The target was a response regulator from a Chloroflexota bacterium, possibly a single domain of it: MTTLLYVEDHPPARLLMQAIIAELTDCELITAESGAAARALLTQHTPDLYIIDLDLPDTDGLALAAALTQTHAAPVILVSAYAEAIQTDQFTHSDYVYLAKPLDPDDVAAAVRRALARH

The starting binder was a nanobody, numbered sequentially along its chain: EVQLVESGGGLVQPGGSLRLSCAASGFTNSIYIMAWFRQAPGKEREGVSGIDIDDGSTYYADSVKGRFTISSDNAKNTVYLQMNSLRPEDTAVYYCARSDFYISPSRGPELYNYWGKGTLVTVSS

Here is the predicted structure of the unmutated complex.
């Protein structure tokens, strides 16, 4: 059983990801609405992959990725709604996969399979 | 400094073949898709093919499936597009491109932020 943790504060976006993962992968998805909720979930879960929105209400998504991986190491996919505004200097982690909103279901599924294959 | 350099364009008769090359340098992240786009005169730039350099996964536009083959030589940081059974409608400037995002060229050119100068392919009697 492969478990993904998706951190996203917008309920329609969480439902969209749940649908994508259920339709296009064999993975189980758990979701958190904030960085604090994600940290709490790690006391009871050990996700195989993190998917983290960069724009969270309580923390920077890059900072959250570092914190979660220190607690439990797993590959990271980062998601950004500001693809047009993001410059090359912001892509400093060579091991992370980066996805742009609006999310394309096939791109998401490919990114998940790719990220899991590295571990 | 990031560079993408295309080569291999030229004039060819219908039914002929060409092989395009794209040499990449200056990139630091390891998880990406190298893509080919093309732009015919008066038309919008469209995705042709893409390859995940690391695991070899590929994408092809429907219009080129079975005729074009994308491949990579990671030792040379080079991606190739073998174009067979060329048709006049394949006439275009062909561009090598890359994004900071993990994105199929089927999403169009908007999120691709690294581009070569292009190489012209002309298919004509």
């Amino acid at each position: 059983m492969t478990t993904l943790l998706y951190v996203e504060d917008h309920p329609p976006a969480r439902l969209l990801m749940q649908a994508i993962i259920a339709e296009l992968t064999d993975c189980e998805l758990i979701t958190a609405e904030s960085g604090a909720a994600a940290r709490a979930l790690l006391t009871q879960h050990t996700p195989d992959l993190y998917i983290i929105d960069l724009d969270l209400p309580d923390t920077d998504g890059l900072a959250l990725a570092a914190a979660l991986t220190q607690t439990h190491a797993a590959p990271v996919i980062l998601v950004s709604a500001y693809a047009e505004a993001i410059q090359t200097d912001q892509f400093t982690h060579s091991d992370y996969v980066y996805l742009a909103k609006p999310l394309d279901p096939d791109d998401v599924a490919a990114a998940v399979r790719r990220a899991l294959a590295r571990h | 400094e990031v560079q993408l350099v295309e080569s291999g364009g030229g004039l060819v008769q219908p039914g002929g073949s060409l092989r395009l090359s794209c040499a990449a340098s200056g990139f630091t992240n390891s998880i990406y898709i190298m893509a080919w786009f093309r732009q015919a005169p008066g038309k919008e730039r469209e995705g042709v093919s893409g390859i995940d350099i690391d695991d070899g996964s590929t994408y092809y536009a429907d219009s080129v499936k079975g005729r074009f083959t994308i491949s990579s030589d990671n030792a040379k940081n080079t991606v190739y597009l073998q174009m067979n059974s060329l048709r006049p409608e394949d006439t275009a400037v062909y561009y090598c491109a890359r994004s900071d995002f993990y994105i199929s060229p089927s999403r169009g050119p908007e999120l691709y932020n690294y581009w070569g100068k292009g190489t012209l392919v002309t298919v004509s009697s």

All structures and binding outcomes here were computed predictions, not measurements.

## Mutant 1

D54Y+F101P+Y102N was predicted to make binding much weaker, and gave no reliable complex. In the starting design, the incumbent at this point, CDR2 residue D54 formed a salt bridge with target R114. In CDR3, F101 lay against a largely hydrophobic target patch including F91, Y98 and L99, while Y102 contacted target V97, A110, A111 and R114. Losing a charge and both rings together probably removed too much support.

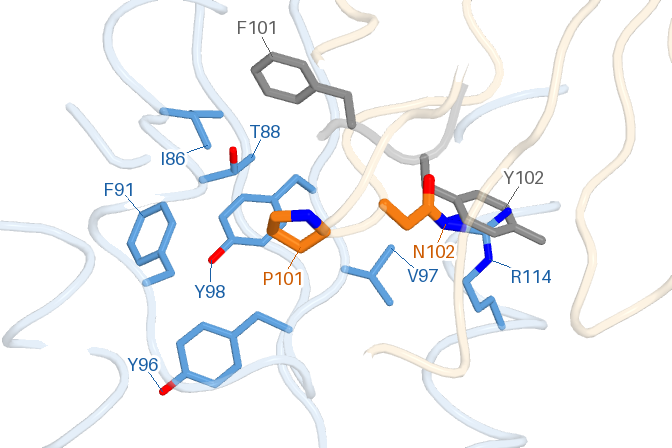
Binder Y102N and F101P near target F91, V97, Y98 and R114, with old side chains gray, new ones orange and target residues blue. Throughout, dashed lines are the polar contacts of just the one model drawn; the discussion ignores those that don't recur across predictions.

## Mutant 2

As far as predicted binding went, D55Y+Y102W was highly detrimental. No dependable pose emerged. CDR2 residue D55 had supplied another salt bridge to target R114, and binder Y102 had hydrogen-bonded backbone to backbone with target strand residue Y98. The larger tryptophan may have disturbed that pairing, but its effect could not be separated from the lost charge.

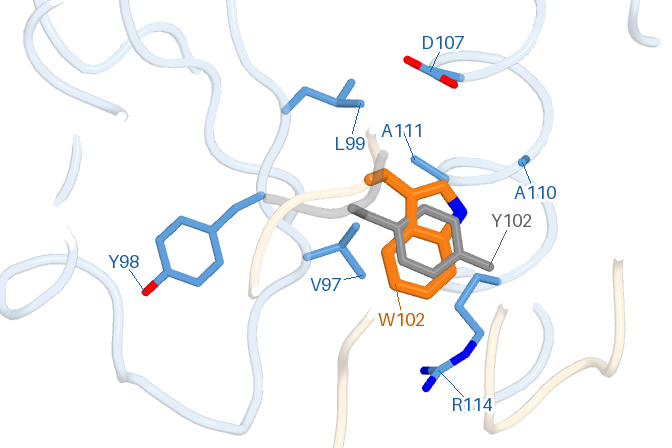
Binder Y102W with target V97, Y98, A110, A111 and R114.

## Mutant 3

The bottom line on I31L+D55R+Y102F was far poorer predicted binding, with no trustworthy placement on the target. CDR1 residue I31 had rested against target D95, V97 and R114. Leucine there and phenylalanine at binder position 102 were conservative changes, whereas D55R put a positive charge where an acid had paired with target R114. Repulsion was a plausible, untested explanation.

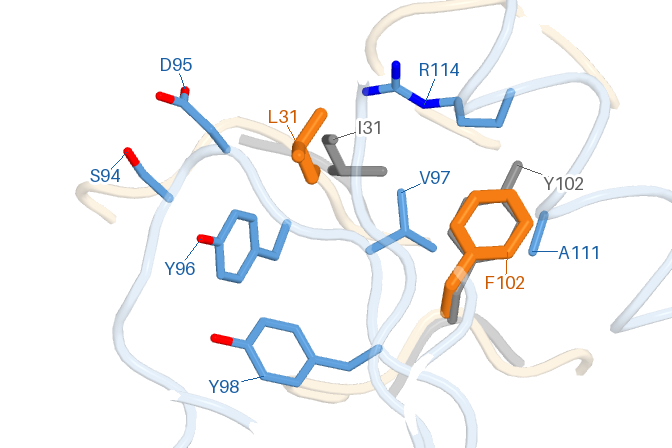
Binder Y102F and I31L among target D95, V97, Y98 and R114.

## Mutant 4

For D52Q+D55I, the binding outlook was likely strongly negative. Both CDR2 aspartates had formed salt bridges with target R114, which neither glutamine nor isoleucine could reproduce. The complex could no longer be modelled convincingly, suggesting that this arginine was an important attachment point.

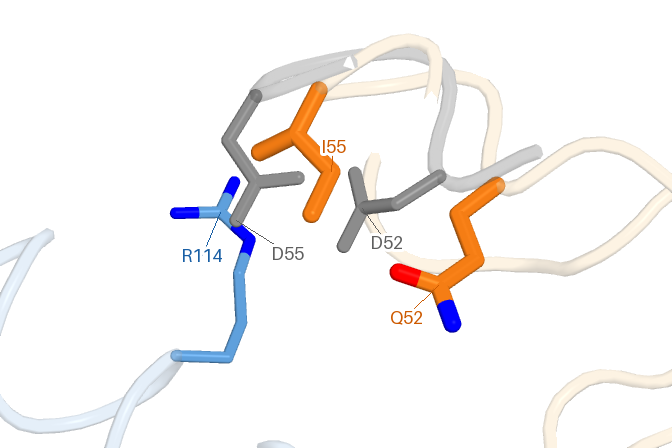
Binder D55I and D52Q beside target R114.

## Mutant 5

The D54L+F101L+L111Y mutant was expected to bind much less avidly than the incumbent. Its pose was unreliable. It gave up the D54 salt bridge to target R114 and traded the F101 ring for a smaller side chain. It also enlarged CDR3 residue L111, which had only grazed target A83 and A100. Any of these might have contributed.

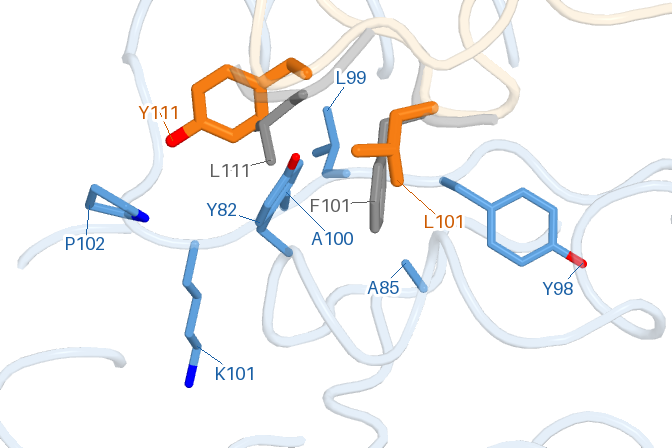
Binder F101L and L111Y near target Y82, A85, Y98 and A100.

## Mutant 6

With I31F+I103V, the nanobody likely ranked above the incumbent as a binder, and both substitutions were carried forward. F31 kept the isoleucine's contacts with target D95, V97 and R114 and also reached Y96 and R118. A broad aromatic ring can cover nonpolar surface and lie against arginine side chains, which plausibly suited this spot.

CDR3 position 103 only brushed target D107 before and after, so F31 was the likelier contributor, though it was not tested alone. Elsewhere, binder F101 gained target A85 and binder L111 settled against target A100, while binder N29 eased away from target S94.

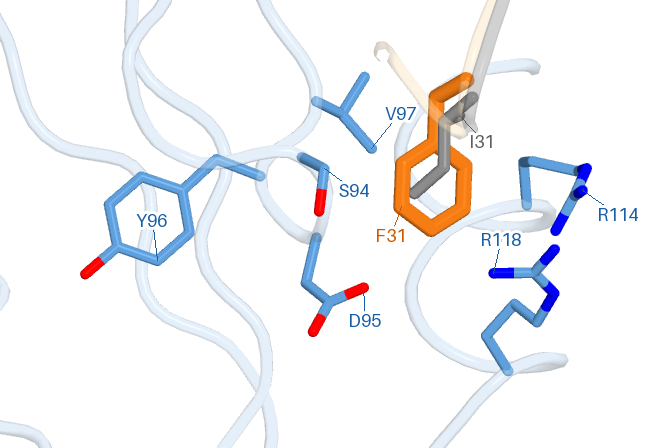
Binder I31F with target D95, Y96, V97, R114 and R118.

## Mutant 7

S57D+D100H+F101I made predicted binding weaker. In CDR2, D57 gained a salt bridge to target R113, and in CDR3, H100 extended the aspartate's contact with target F91 to T88 and T92. However, I101 retained only target A85 and Y98, losing Y82, F91, L99 and A100. Binder S30 also lost its hydrogen bonds to target S94. The peripheral gains apparently could not repay these losses.

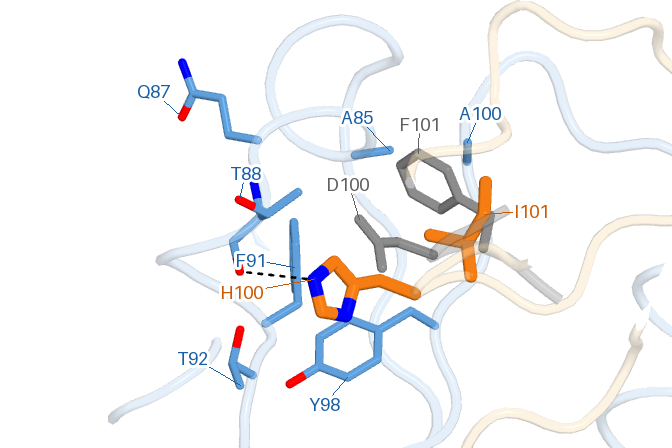
Binder F101I and D100H near target A85, T88, F91, T92 and Y98.

## Mutant 8

For binding the target, S30R+D100S+L111I was predicted to be about neutral, and the incumbent stayed. CDR1 residue S30 had hydrogen-bonded to the backbone of target S94, whereas R30 lost those bonds and approached the like-charged target R114. Binder S100 still touched target F91, so that contact did not need an acid. Binder I111 kept target Y82 but lost A100, and binder F31 lost target Y96. The contacts did not explain why these losses cost so little.

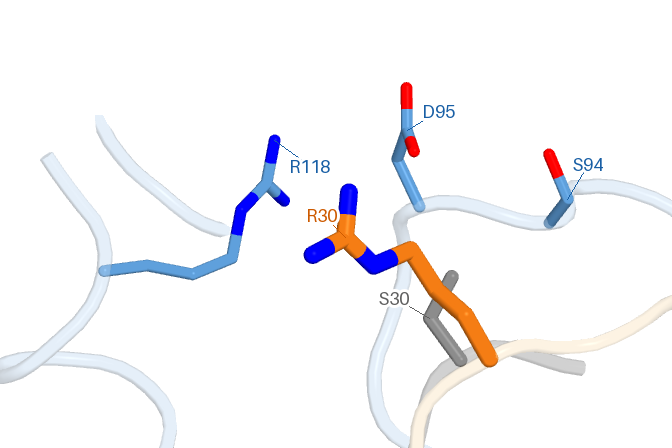
Binder S30R near target S94, D95 and R118.

## Mutant 9

The verdict on D55Y+F101L was that predicted binding was essentially unaffected, so neither was kept. Y55 exchanged its predecessor's salt bridge for contact with target R114 and A117, and binder D54 lost its bridge too. L101 held target A85, F91, Y98 and L99 but not Y82 or A100. Binder D100 and N113 picked up target T88, and binder E110 met target Y82. New packing may have offset what was lost.

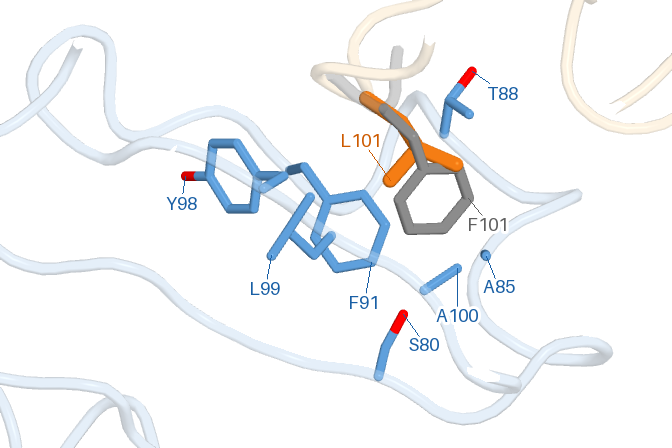
Binder F101L with target A85, F91, Y98, L99 and A100.

## Mutant 10

The predicted outlook for F31I+F101G was strongly negative. No credible complex was obtained. Binder position 31 returned to the isoleucine that had supported an interface in the starting design, so suspicion fell mainly on glycine. It left no side chain to cover the target patch around F91 and Y98, and may have loosened CDR3.

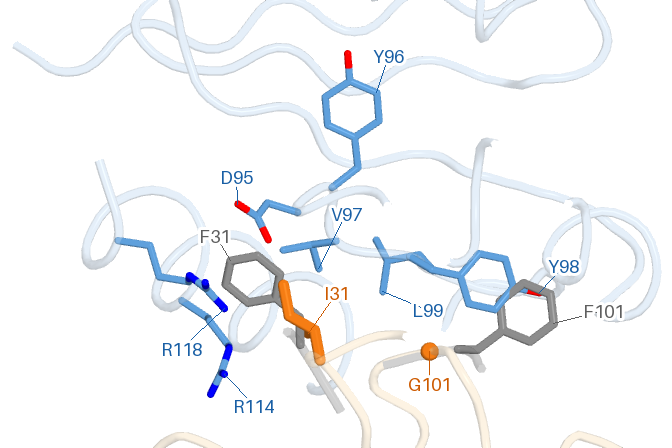
Binder F31I and F101G near target Y96, V97, Y98, L99 and R114.

## Mutant 11

The Y102P+L111F+N113Y mutant was predicted to bind far less avidly than the incumbent, and its position on the target was uncertain. Proline lacks both the aromatic ring and the backbone NH of tyrosine, so it may have disrupted the pairing with target Y98. The other substitutions added bulk to CDR3 near target Y82, which binder L111 had contacted and binder N113 had only skimmed.

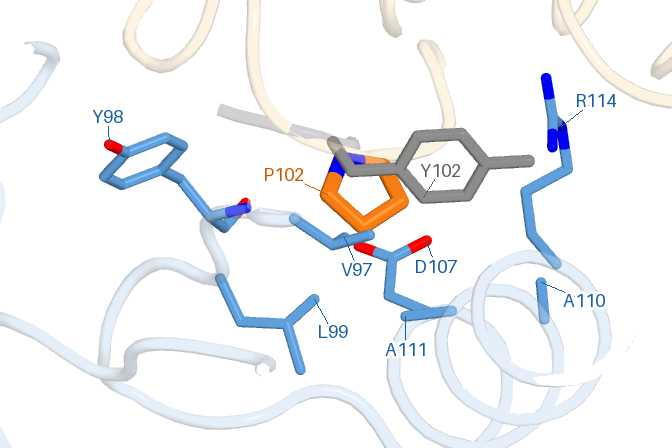
Binder Y102P, overlaid on the earlier design's pose, with target V97, Y98, A110 and R114.

## Mutant 12

With T28S+D55N+Y102Q, the nanobody likely fell far below the incumbent, and it found no convincing pose. CDR1 residue T28 had made only marginal contact with target S94. The larger costs probably came from neutralizing binder D55 beside target R114 and putting a flexible, polar glutamine where a ring had covered target V97, A110 and A111.

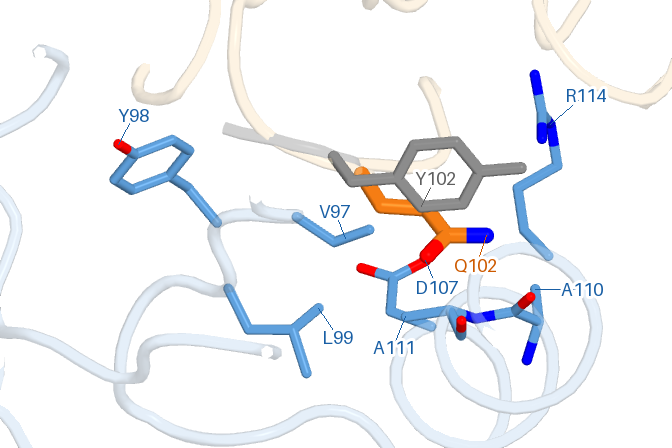
Binder Y102Q, superimposed on the earlier design's pose, with target V97, A110, A111 and R114.

## Mutant 13

F31P+F101T+Y102F was expected to make binding much weaker. The modelled arrangement was unreliable. Proline removed the CDR1 ring beside target V97 and R118, and threonine offered little surface for the patch around target F91. With such drastic companions, Y102F revealed little about whether the tyrosine hydroxyl mattered.

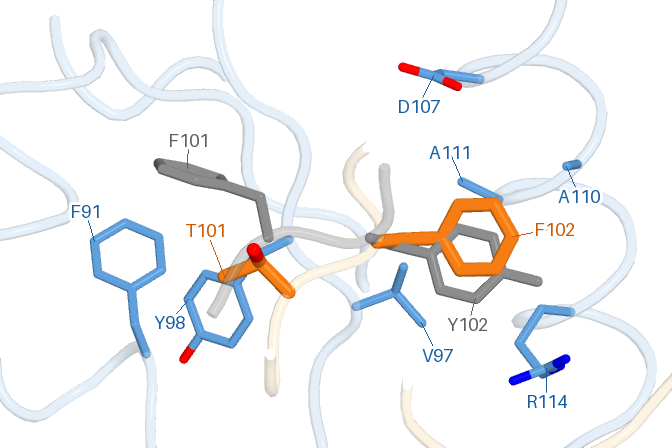
Binder Y102F and F101T near target F91, V97, Y98 and A111.

## Mutant 14

In terms of predicted binding, D55N+F101L was severely detrimental. N55 lost the salt bridge and scarcely reached target R114, while L101 touched target A85, F91, Y98 and A100. Binder S30 traded its backbone pairing with target S94 for a hydrogen bond to R114. Binder F31 lost target Y96, and binder S104 gained a hydrogen bond to target D107.

This mutant differed from mutant 9 only at position 55, so in this background tyrosine was clearly favored over asparagine. Asparagine presumably gave up the charge without supplying a broad contact surface in return.

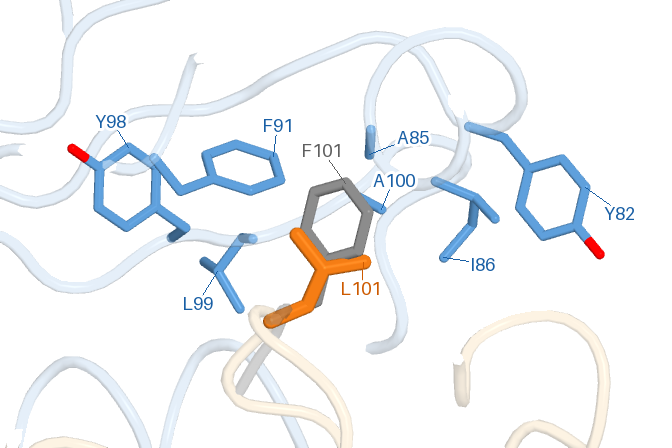
Binder F101L with target Y82, A85, F91, Y98 and A100.

## Mutant 15

S30L+D55Y+S104Y came down to improved predicted binding, and this mutant became the incumbent. L30 lost the serine's side-chain hydrogen bond but kept the backbone pairing with target S94 and lay against S94 and D95. Y55 again covered target R114 and A117, while the salt bridges from binder positions 54 and 55 disappeared.

In CDR3, Y104 lost the serine's backbone hydrogen bond to target D107 and only grazed D107 and A110. Added packing at binder positions 30 and 55 was a reasonable explanation, although no substitution was isolated.

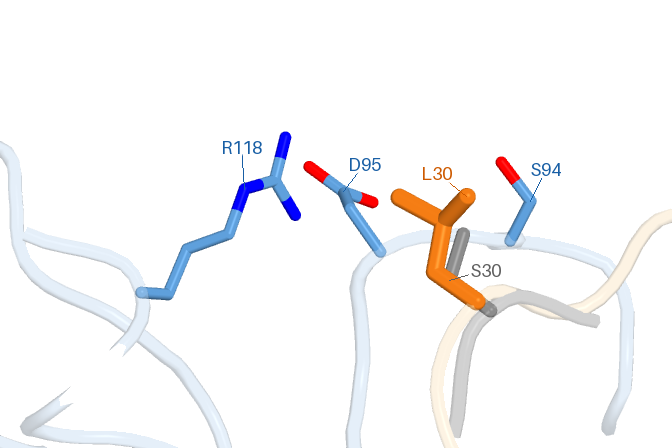
Binder S30L beside target S94, D95 and R118.

## Mutant 16

The outlook for T28S+L30G+Y55P was likely negative for binding. Binder S28 made no steady target contact, and G30 lost both the backbone pairing with target S94 and the contact with D95. P55 still touched target R114 but no longer A117. Binder D54 gained a backbone hydrogen bond to R114, apparently too little to compensate for the smaller side chains.

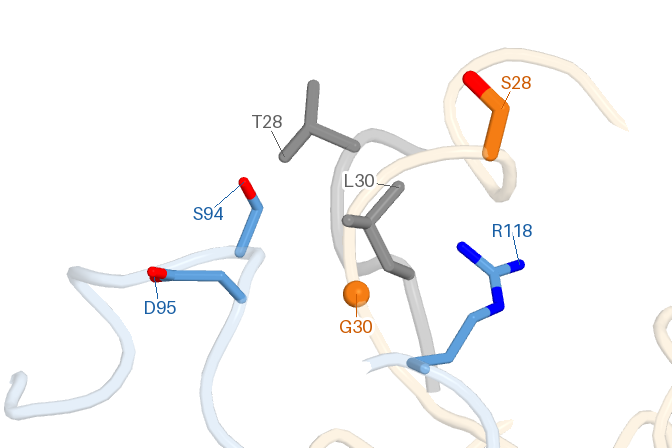
Binder L30G and T28S near target S94, D95 and R118.

## Mutant 17

The N29E+Y55I+R107Y mutant was expected to bind much less avidly than the incumbent. It yielded no well-defined complex. CDR3 residue R107 had formed a salt bridge with target D107, hydrogen-bonded to the backbone of target P102 and rested against target D104. Tyrosine could not supply the positive charge for this acidic site. The mutant also lost the Y55 ring and added an acid at binder position 29, near target S94, so the cause remained uncertain.

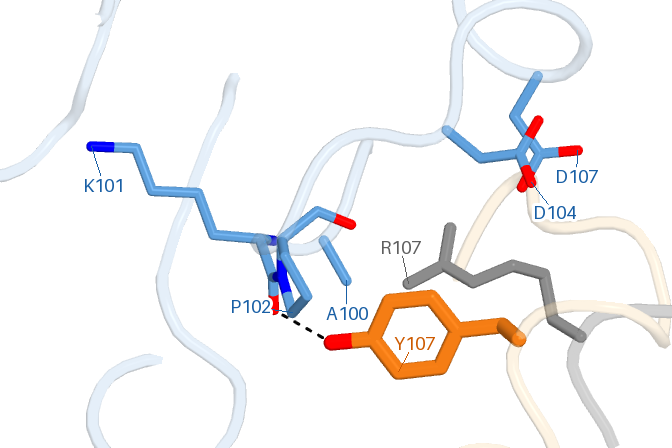
Binder R107Y with target P102, D104 and D107.

## Mutant 18

With F31P+Y55D+D100H, the nanobody likely ranked far below the incumbent as a binder. Neither P31 nor the restored D55 kept steady contact with the target, and binder L30 lost its hold on target S94 and D95. H100 retained target F91. New contacts from binder N29 to target S94, and from binder Y32 and D54 to target R114, did not make up the difference. Proline may have reshaped CDR1 as well as removing the ring.

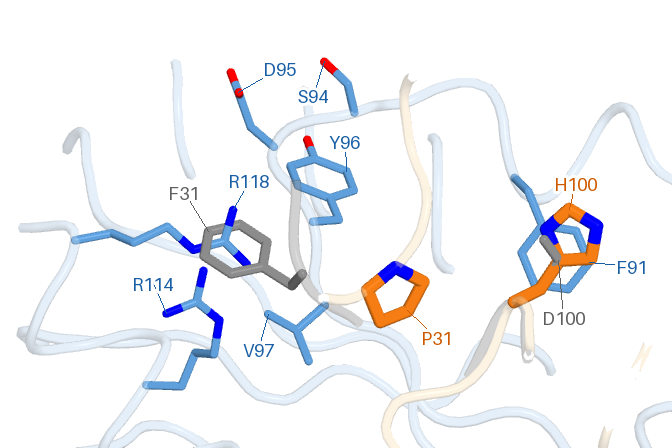
Binder F31P and D100H near target F91, D95, V97, R114 and R118.

## The overall best design

Mutant 15 was the best design, with a confidently modelled interface and far better predicted binding than the start. It carried S30L+I31F+D55Y+I103V+S104Y.

Its sequence was: EVQLVESGGGLVQPGGSLRLSCAASGFTNLFYIMAWFRQAPGKEREGVSGIDIDYGSTYYADSVKGRFTISSDNAKNTVYLQMNSLRPEDTAVYYCARSDFYVYPSRGPELYNYWGKGTLVTVSS

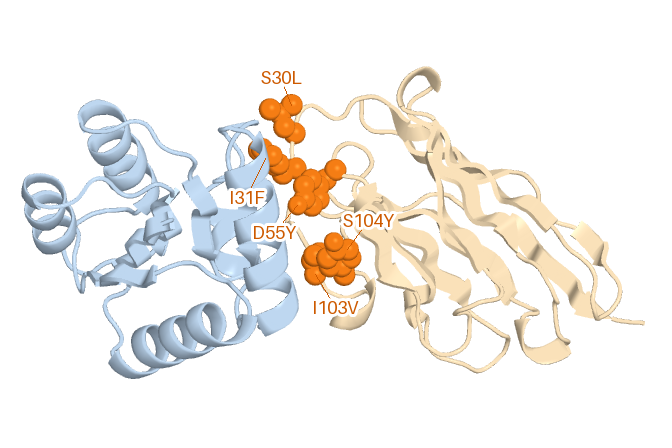
The whole final complex, with the target pale blue, the binder pale orange and side chains that differ from the start as orange spheres.

## What the predictions favored

The predictions favored aromatic CDR3 residues against the target's strand and neighboring helices. Binder F101 covered the patch around target F91, Y98 and L99, where leucine was tolerated in only one combination. Binder Y102 paired with the backbone of target Y98 and covered V97, A110, A111 and R114. Every mutant that replaced it fared far worse, although each carried other substitutions.

Around target R114, the favored arrangement combined an acid at binder position 52 with rings at 31 and 55, which also reached target R118 and A117, respectively. Leucine suited binder position 30 beside target S94 and D95, and arginine at binder position 107 complemented target D104 and D107. Binder D100 and L111 made supporting contacts with target F91 and Y82, and seemed more forgiving.

The predictions argued against proline at binder positions 31, 101 or 102, small side chains at 101, and asparagine at 55. They also discouraged removing charges at target R114 or D107 without adding packing in return. Because substitutions always came in groups, these preferences were mostly inferences from combinations.